Nanobody design against a Pseudobdellovibrionaceae HMA domain-containing protein

Target sequence, possibly one domain of the protein: MKSVLIALTIFSSAAFAETTTFTVEGMHCSGCKHMISEKVCKNEKLTADIESCNVSITNMKKQTGKVVLVSKKDKKIDLAEAKKSISAAGEEYKVTKEETK

Starting nanobody: QVQLQESGGGLVQAGGSLRLSCAASGTISSDYSNGWYRQAPGKEREFVAAIFFRGWSAYADSVKGRFTISRDNAKNTVYLQMNSLKPEDTAVYYCAVETYDSDDDADTIYWGQGTQVTVSS

Predicted starting complex, target first:
Amino acid sequence: MKSVLIALTIFSSAAFAETTTFTVEGMHCSGCKHMISEKVCKNEKLTADIESCNVSITNMKKQTGKVVLVSKKDKKIDLAEAKKSISAAGEEYKVTKEETK
Amino acid sequence: QVQLQESGGGLVQAGGSLRLSCAASGTISSDYSNGWYRQAPGKEREFVAAIFFRGWSAYADSVKGRFTISRDNAKNTVYLQMNSLKPEDTAVYYCAVETYDSDDDADTIYWGQGTQVTVSS
């Protein structure tokens, strides 16, 4: 009798949320932070894909802050639109780094 | 401690101009932002404009092109030139200084007492 061992390969797809962090220069005030938050976190082109949106000042001496976007599971945030929204808050705001995990 | 003295508020007709001043006293590091917030009756205090000591100016969308913030560093004084005033600009305007010059106080906001701006139609 031939025994046939069928190896069942299980492919599991895990639903992941991506976290993108933008480093932004030009943040030097609470109002600056608020304006960026309004342009990014309430942008209708982005909100359907965003689980969370956080804007913070991380180094006032260097006028540096961060925009942290967490996507909904299996969604991709339009990162070009997000950067455009940061720049739309004012000419002083410059994205100098982008990291997605 | 920082003390802020606002001046220049008052009553003006729509389309008119006012210039607000905010003189800061005390020792302020070079790493600060100085600006203006406003609060109308029944509304939240909102950002108007700010200028970093040797950096950029920032403006709320509702005032861009009409208001100009400037600084005289020698006098530790910030000015808000308000042109083309509208009735919706009516509010108490508060000077604010945001500093980053203490090891145990990364974000400190000093507020002035406020100056009333009233724009009649």
């Amino acid at each position: 009798m031939k025994s046939v061992l069928i190896a069942l390969t299980i492919f599991s797809s895990a639903a992941f949320a991506e976290t993108t962090t933008f480093t932004v220069e030009g943040m030097h005030c609470s109002g600056c932070k608020h304006m960026i938050s309004e342009k990014v976190c309430k942008n209708e082109k982005l909100t359907a894909d965003i689980e969370s949106c956080n804007v913070s000042i991380t180094n006032m001496k260097k006028q540096t802050g961060k925009v942290v976007l967490v996507s909904k599971k299996d969604k991709k945030i339009d990162l070009a639109e997000a950067k455009k929204s940061i720049s739309a808050a004012g000419e002083e705001y410059k994205v100098t780094k982008e990291e997605t995990k | 401690q920082v003390q802020l003295q606002e001046s220049g508020g008052g009553l003006v007709q729509a389309g008119g101009s006012l210039r607000l001043s905010c003189a800061a006293s005390g020792t302020i590091s070079s790493d600060y932002s100085n600006g203006w917030y406003r609060q109308a009756p029944g509304k939240e205090r909102e950002f108007v404009a700010a200028i970093f000591f040797r950096g950029w100016s920032a403006y709320a969308d509702s005032v861009k092109g009409r208001f100009t913030i400037s600084r005289d560093n020698a006098k530790n004084t910030v000015y808000l030139q308000m042109n083309s005033l509208k009735p919706e600009d009516t509010a108490v305007y508060y000077c604010a200084v945001e500093t980053y010059d203490s090891d145990d106080d990364a974000d400190t906001i000093y507020w002035g007492q406020g100056t009333q701006v009233t724009v009649s139609s």

The site centered on target H28, C29, S30 and G31, where a loop enters a helix. Both chains are numbered sequentially, without an antibody scheme. In the starting nanobody, S33 and the backbone of W56 hydrogen-bonded to target H28, E98 to target S30, and Y37 to the backbone of target G31. Binder F47 and A50 lay against target C29, while binder D61 formed a salt bridge with target K39.

All structures and binding outcomes here are computer predictions, not measurements. Mutations were made in the binder, each time on the best design so far, called the baseline.

Trial 1. D31G and I51F were strongly disfavored by the calculation. In CDR1, D31 had rested against target K61, while I51 in CDR2 only grazed target H28. The variant had no reliable binding position. Glycine may have loosened its loop, or phenylalanine crowded its neighbors, but the effects could not be separated.

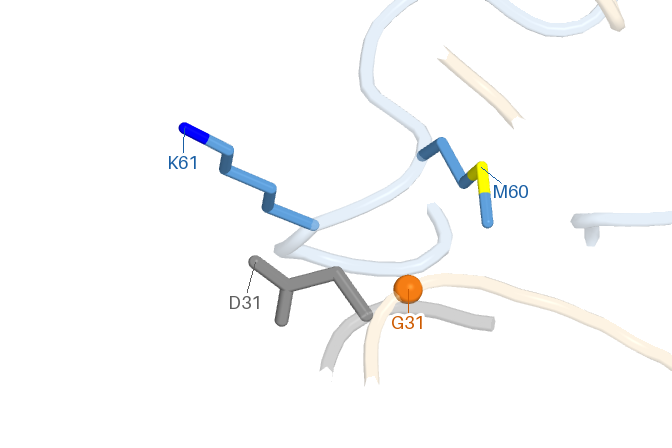
D31G beside target M60 and K61, with the old side chain in gray, the new residue in orange and the target in blue. Throughout, dashed lines are the polar contacts of just the one model drawn; some don't hold up in repeat predictions, and the text doesn't count them.

Trial 2. With S33V, I51E, G55A and Y100F, computed binding went down sharply. Binder S33 had hydrogen-bonded to both the backbone and side chain of target H28, and Y100 had leaned on target M60. The other two positions were peripheral. Valine lacks serine's hydroxyl, which is one possible reason that no convincing complex emerged.

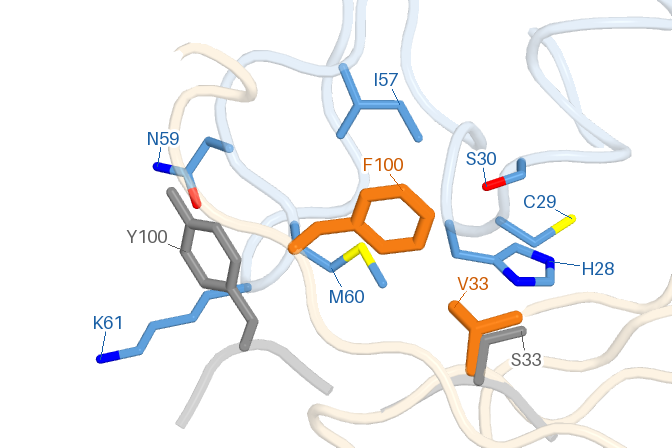
Y100F and S33V, laid onto the earlier pose, near target H28, C29 and M60.

Trial 3. F52Q, W56R and T99I were expected to enhance affinity and became the baseline. In CDR2, Q52 kept the phenylalanine's contacts with target H28 and Q63, adding hydrogen bonds to target Q63 and the M60 backbone. Binder R56 kept its backbone bond to target H28, traded packing on target E92 for G26, H28 and Q63, and also hydrogen-bonded to that glutamine. In CDR3, position 99 made no lasting contact before or after, while Y100 gained target I57. Long polar side chains seemed to suit this patch, although no mutation was tested alone.

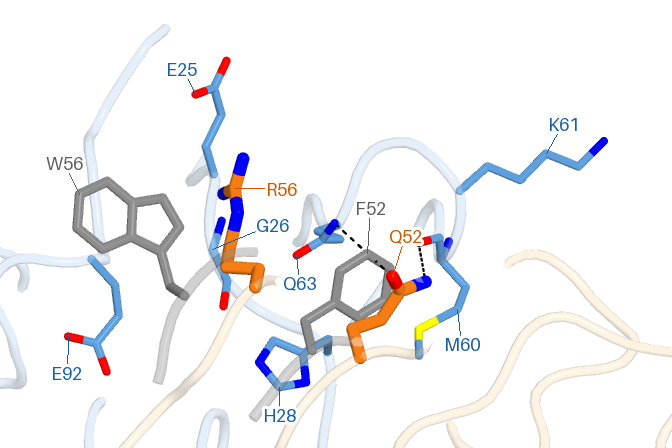
W56R and F52Q with target G26, H28, M60, Q63 and E92.

Trial 4. Pairing E98D with I109E lowered computed binding greatly. In CDR3, E98 had packed against target C29 and S30 and bonded to the serine's backbone and side chain, whereas I109 merely brushed that serine. Aspartate's shorter reach or the added negative charge might explain why the variant could not be placed with confidence.

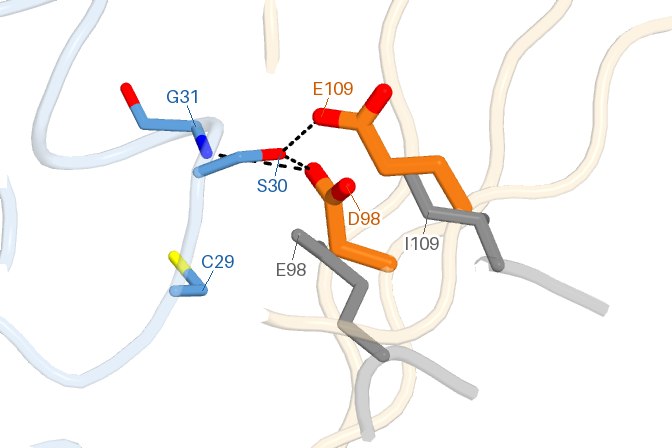
E98D and I109E near target C29, S30 and G31.

Trial 5. A58L and Y100F were expected to reduce affinity substantially. Binder A58 had sat at the edge of target H28, C32, E92 and Y93, and Y100 had covered target C29, I57 and M60. The new complex was too uncertain to interpret. Leucine may have been too large for its space, though loss of the tyrosine hydroxyl could not be excluded here.

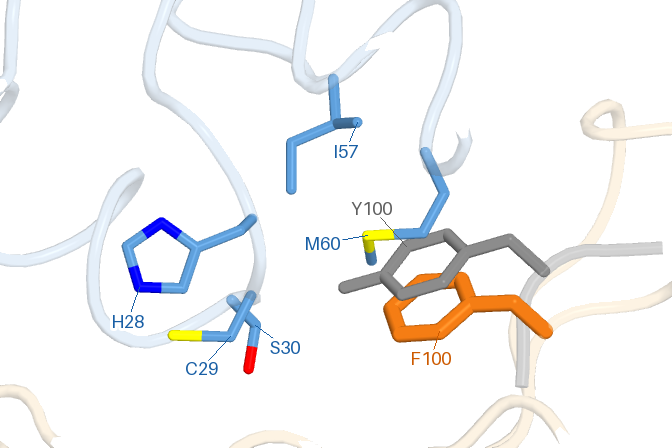
Y100F among target C29, I57 and M60.

Trial 6. E98L with D103S was heavily disfavored, and no dependable pose remained. Leucine cannot make the hydrogen bonds that E98 made to target S30. That seemed the likelier cause, since D103 in CDR3 had only skimmed target I57, T58 and N59.

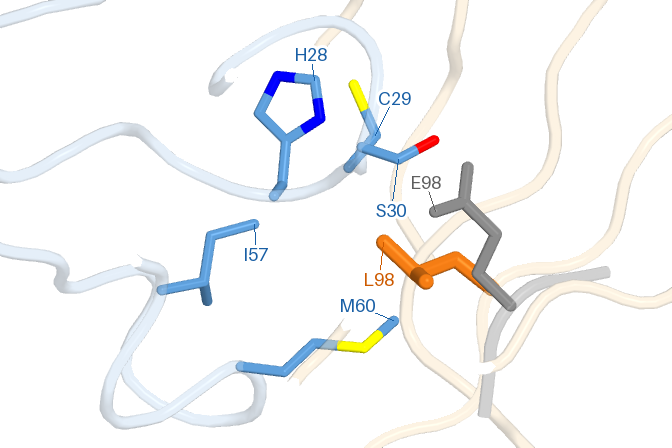
E98L with target H28, C29 and S30.

Trial 7. After E98I and D103T, computed binding fell far below the baseline. The binder's placement was again uncertain. Isoleucine also offers target S30 no polar partner, which supported the same inference, although binder position 103 had again changed too.

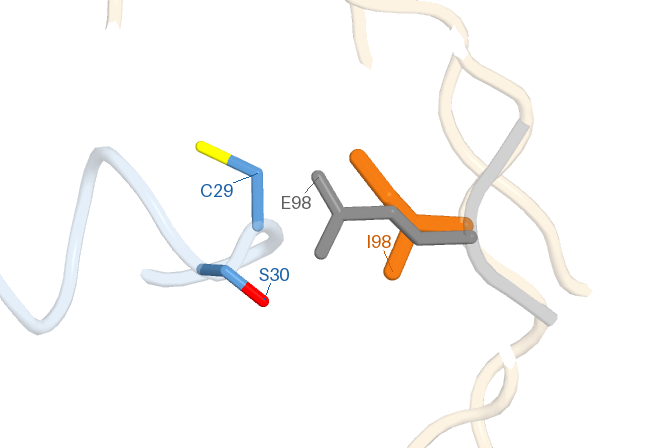
E98I, superimposed on the earlier pose, beside target C29 and S30.

Trial 8. A50E, Q52M, A58N and D104W brought a large drop in computed binding, with no trustworthy complex. A50E put a charge where a methyl group had met target C29, and Q52M removed the amide that bonded to target M60 and Q63. Either could have hurt, as could extra bulk at the lightly touching binder positions 58 and 104.

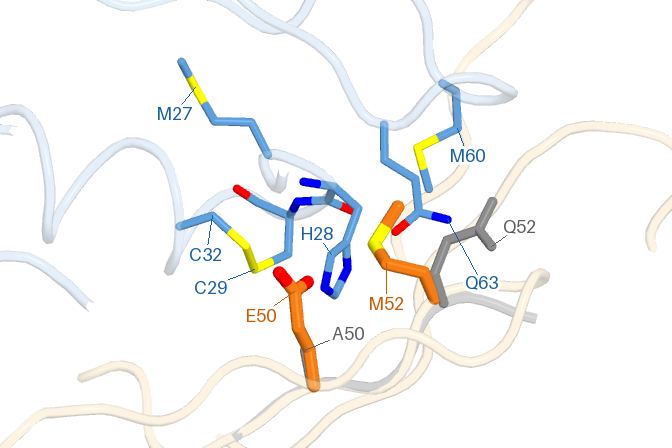
Q52M and A50E, laid onto the earlier pose, near target H28, C29, M60 and Q63.

Trial 9. D31E, A50V, S57N and E98R were expected to reduce affinity greatly. Arginine reversed the charge facing target S30, and valine added bulk against target C29. Binder D31 had contacted target M60 and K61, while binder S57 was marginal. Without a reliable structure, the cause stayed unresolved.

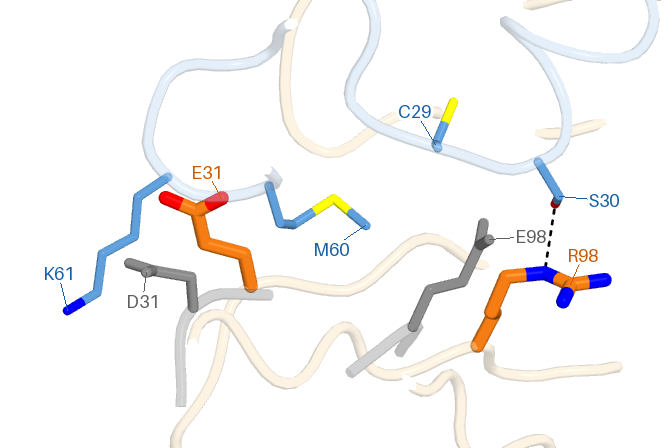
E98R and D31E with target C29, S30, M60 and K61.

Trial 10. For A50W plus Y100I, computed binding went down steeply, leaving no credible pose. Both original residues had touched target C29. Tryptophan probably could not fit where alanine had, and isoleucine lacks the flat ring that had reached target I57 and M60.

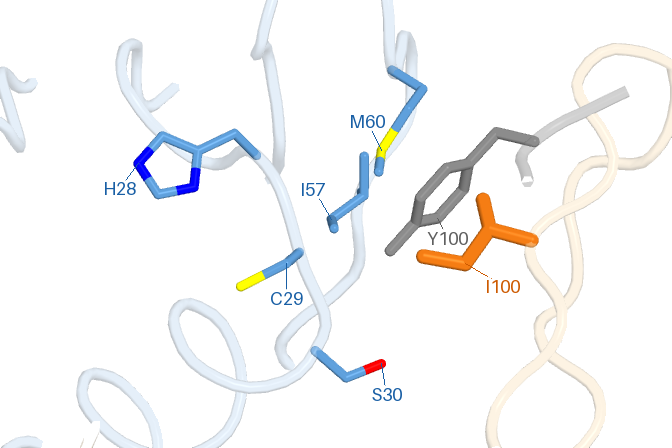
Y100I near target C29, I57 and M60.

Trial 11. E98D, D105N and D107P, all in CDR3, were disfavored, though less severely. D98 kept the hydrogen bonds to target S30 but lost the packing on target C29 and S30. Binder position 105 exchanged a salt bridge with target K33 for contact with target S56, and P107 came lightly against target S30 and K33. Aspartate could evidently reach the serine, so the cost may have come from lost packing or the lost salt bridge.

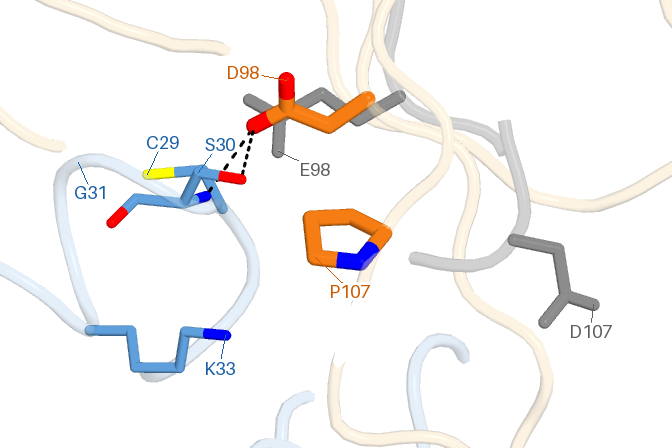
E98D and D107P beside target C29, S30, G31 and K33.

Trial 12. The set R56Y, Y59N, E98D and D105Q was strongly disfavored by the calculation. It removed the arginine that bonded to target Q63, shortened the acid at target S30 and neutralized the partner of target K33. Binder Y59 had only grazed target M35 and E92. These losses may have added up, but no clear pose remained to show it.

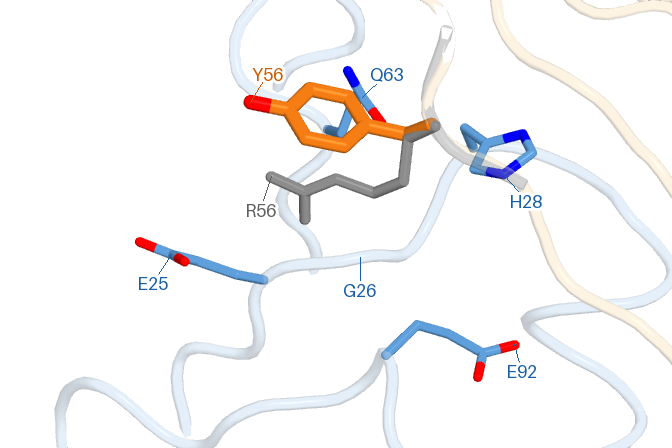
R56Y, overlaid on the earlier pose, with target G26, H28 and Q63.

Trial 13. Y32T, D103T and I109L cut computed binding sharply and left the pose uncertain. The original residues had made only glancing contacts, around target M60, T58 and S30 respectively, which did not explain so large a loss.

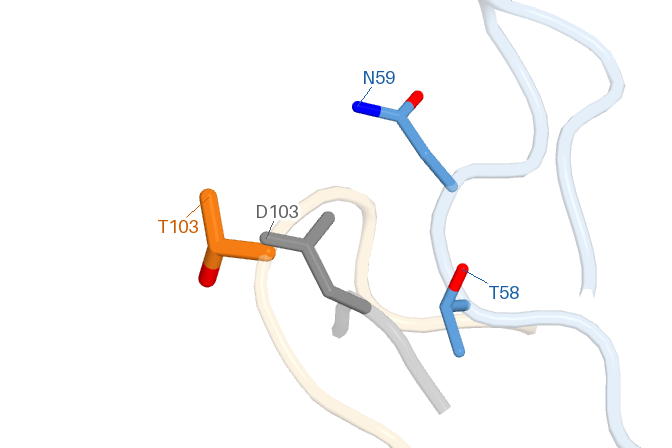
D103T next to target T58 and N59.

Trial 14. With Y100F, D105N, D107P and I109E, computed binding went up, and all four entered the baseline. F100 kept target C29, I57 and M60 and added target S30 and K33. Binder N105 gave up the salt bridge to target K33, E109 made no stable contact, P107 brushed target S30, and E98 lost its packing on target C29. Broader packing by the ring may have outweighed the losses. Because trial 11 shared D105N and D107P, the difference lay in keeping E98, adding Y100F and I109E, or both.

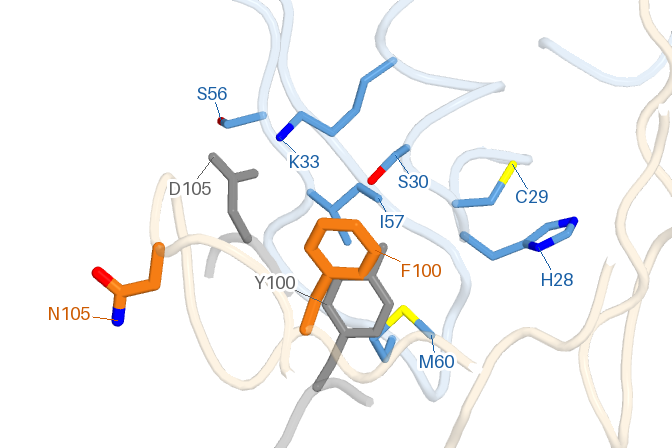
Y100F and D105N among target C29, S30, K33, S56, I57 and M60.

Trial 15. A58L and E98D were expected to reduce affinity by a wide margin. No reliable complex was found. Binder A58 had been ringed by target H28, C29, C32, E92 and Y93, so crowding was again plausible, perhaps compounded by a shorter acid at target S30.

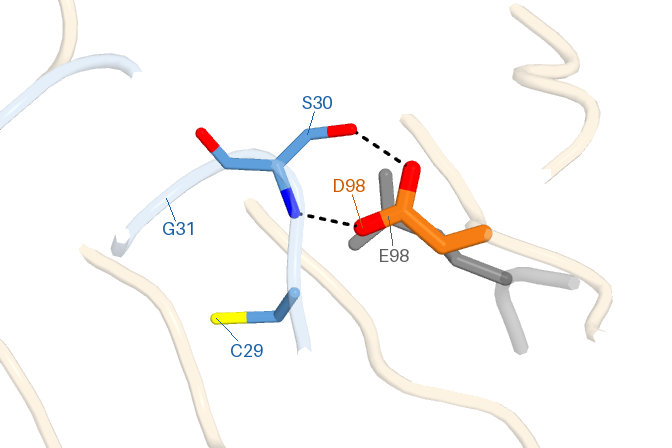
E98D facing target C29, S30 and G31.

Trial 16. Combining D31T, G55L, Y59M and E98I sent computed binding far down, with no settled pose. Losing the glutamate's hydrogen bonds to target S30 was the clearest suspect. Binder D31 had also touched target K61, whereas G55 and Y59 had made little or no contact.

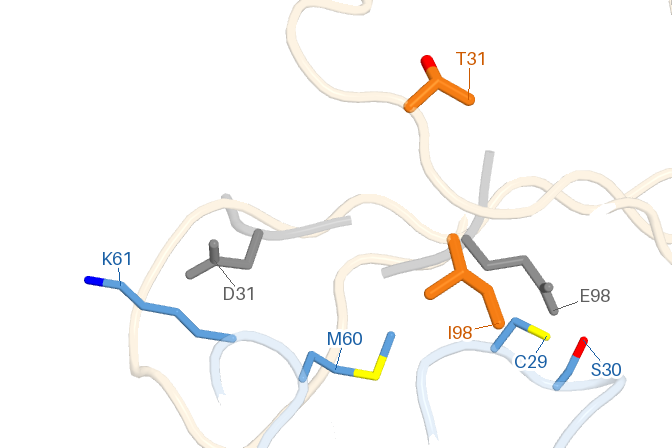
E98I and D31T near target C29, S30, M60 and K61.

Trial 17. D31I, Q52T, S57T and D104S were heavily disfavored. Threonine was probably too short to replace the bonds from binder Q52 to target M60 and Q63, though the pose was too doubtful to confirm this. D31I also put a hydrophobic group by target K61. Binder S57 and D104 had contributed little or no contact.

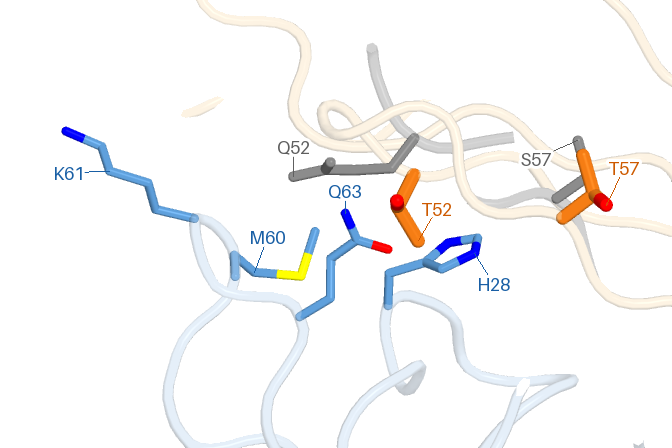
Q52T and S57T, placed on the earlier pose, with target H28, M60, K61 and Q63.

Trial 18. A58F, E98D and S102H produced a large fall in computed binding and no convincing complex. Binder S102 had made no steady contact. As in trial 15, suspicion fell on bulk at binder position 58 together with a shorter partner for target S30.

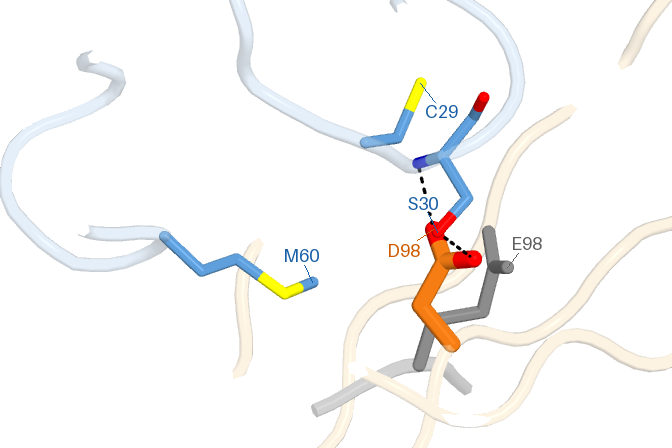
E98D with target C29, S30 and M60.

Trial 19. R54S and Y59K, both in CDR2, were favored by the calculation and carried forward. Before and after, position 54 only grazed target Q63, and position 59 target M35 and E92. Elsewhere, binder A58 settled against target E92, and binder K64 lost a hydrogen bond to the backbone of target A89. Lysine may have complemented the charge of target E92, but the direct contacts did not explain the gain.

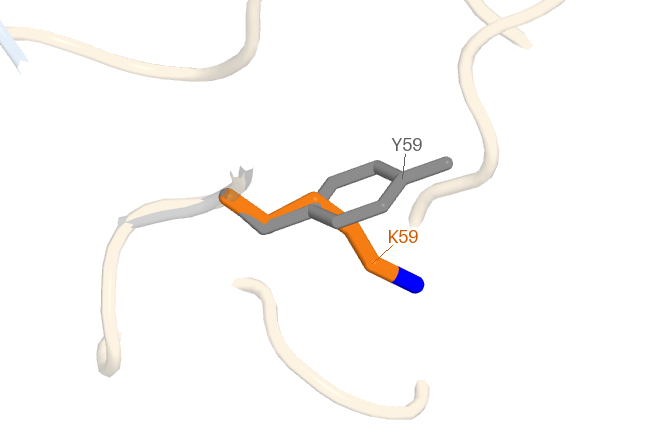
Y59K, with no target residue close enough to be drawn.

The best design came from trial 19, and its predicted binding was far better than that of the start. It carried F52Q, R54S, W56R, Y59K, T99I, Y100F, D105N, D107P and I109E.

Final nanobody: QVQLQESGGGLVQAGGSLRLSCAASGTISSDYSNGWYRQAPGKEREFVAAIQFSGRSAKADSVKGRFTISRDNAKNTVYLQMNSLKPEDTAVYYCAVEIFDSDDNAPTEYWGQGTQVTVSS

Its interface was modelled with confidence. In this complex, binder N105, which had lacked a steady contact in trial 14, hydrogen-bonded to target K33 and the I57 backbone and lay against target S56.

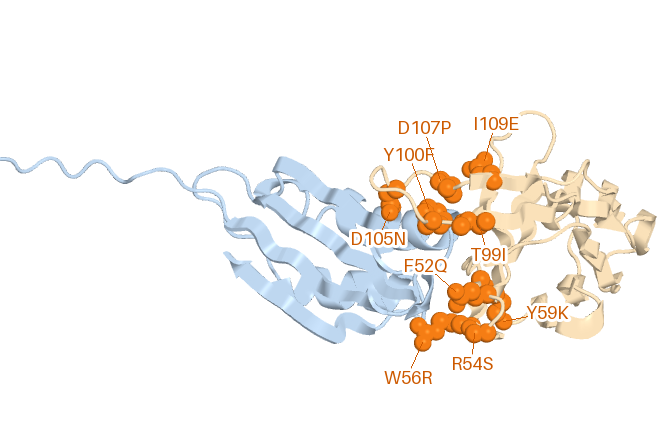
The whole final complex, with the target pale blue, the binder pale orange and side chains that differ from the start as orange spheres.

Overall, the predictions favored a binder that surrounded target H28 to G31 with hydrogen bonds and close packing. On the binder, that meant glutamate at 98 for target S30, long polar side chains at 52 and 56 for target Q63, and an aromatic ring at 100 across target C29, I57 and M60. Binder S33 and the framework residues Y37, F47 and D61 held their contacts in the final design, although those three framework positions were never varied.

The predictions disfavored every variant that replaced binder E98, even with aspartate, or enlarged A50 or A58, or altered D31 or the acquired Q52. The salt bridge from binder position 105 appeared dispensable. All mutations came in groups, so these preferences remain inferences: keep the hydrogen-bonding side chains, keep 50 and 58 small, and do not assume that lightly touching loop residues are free to change.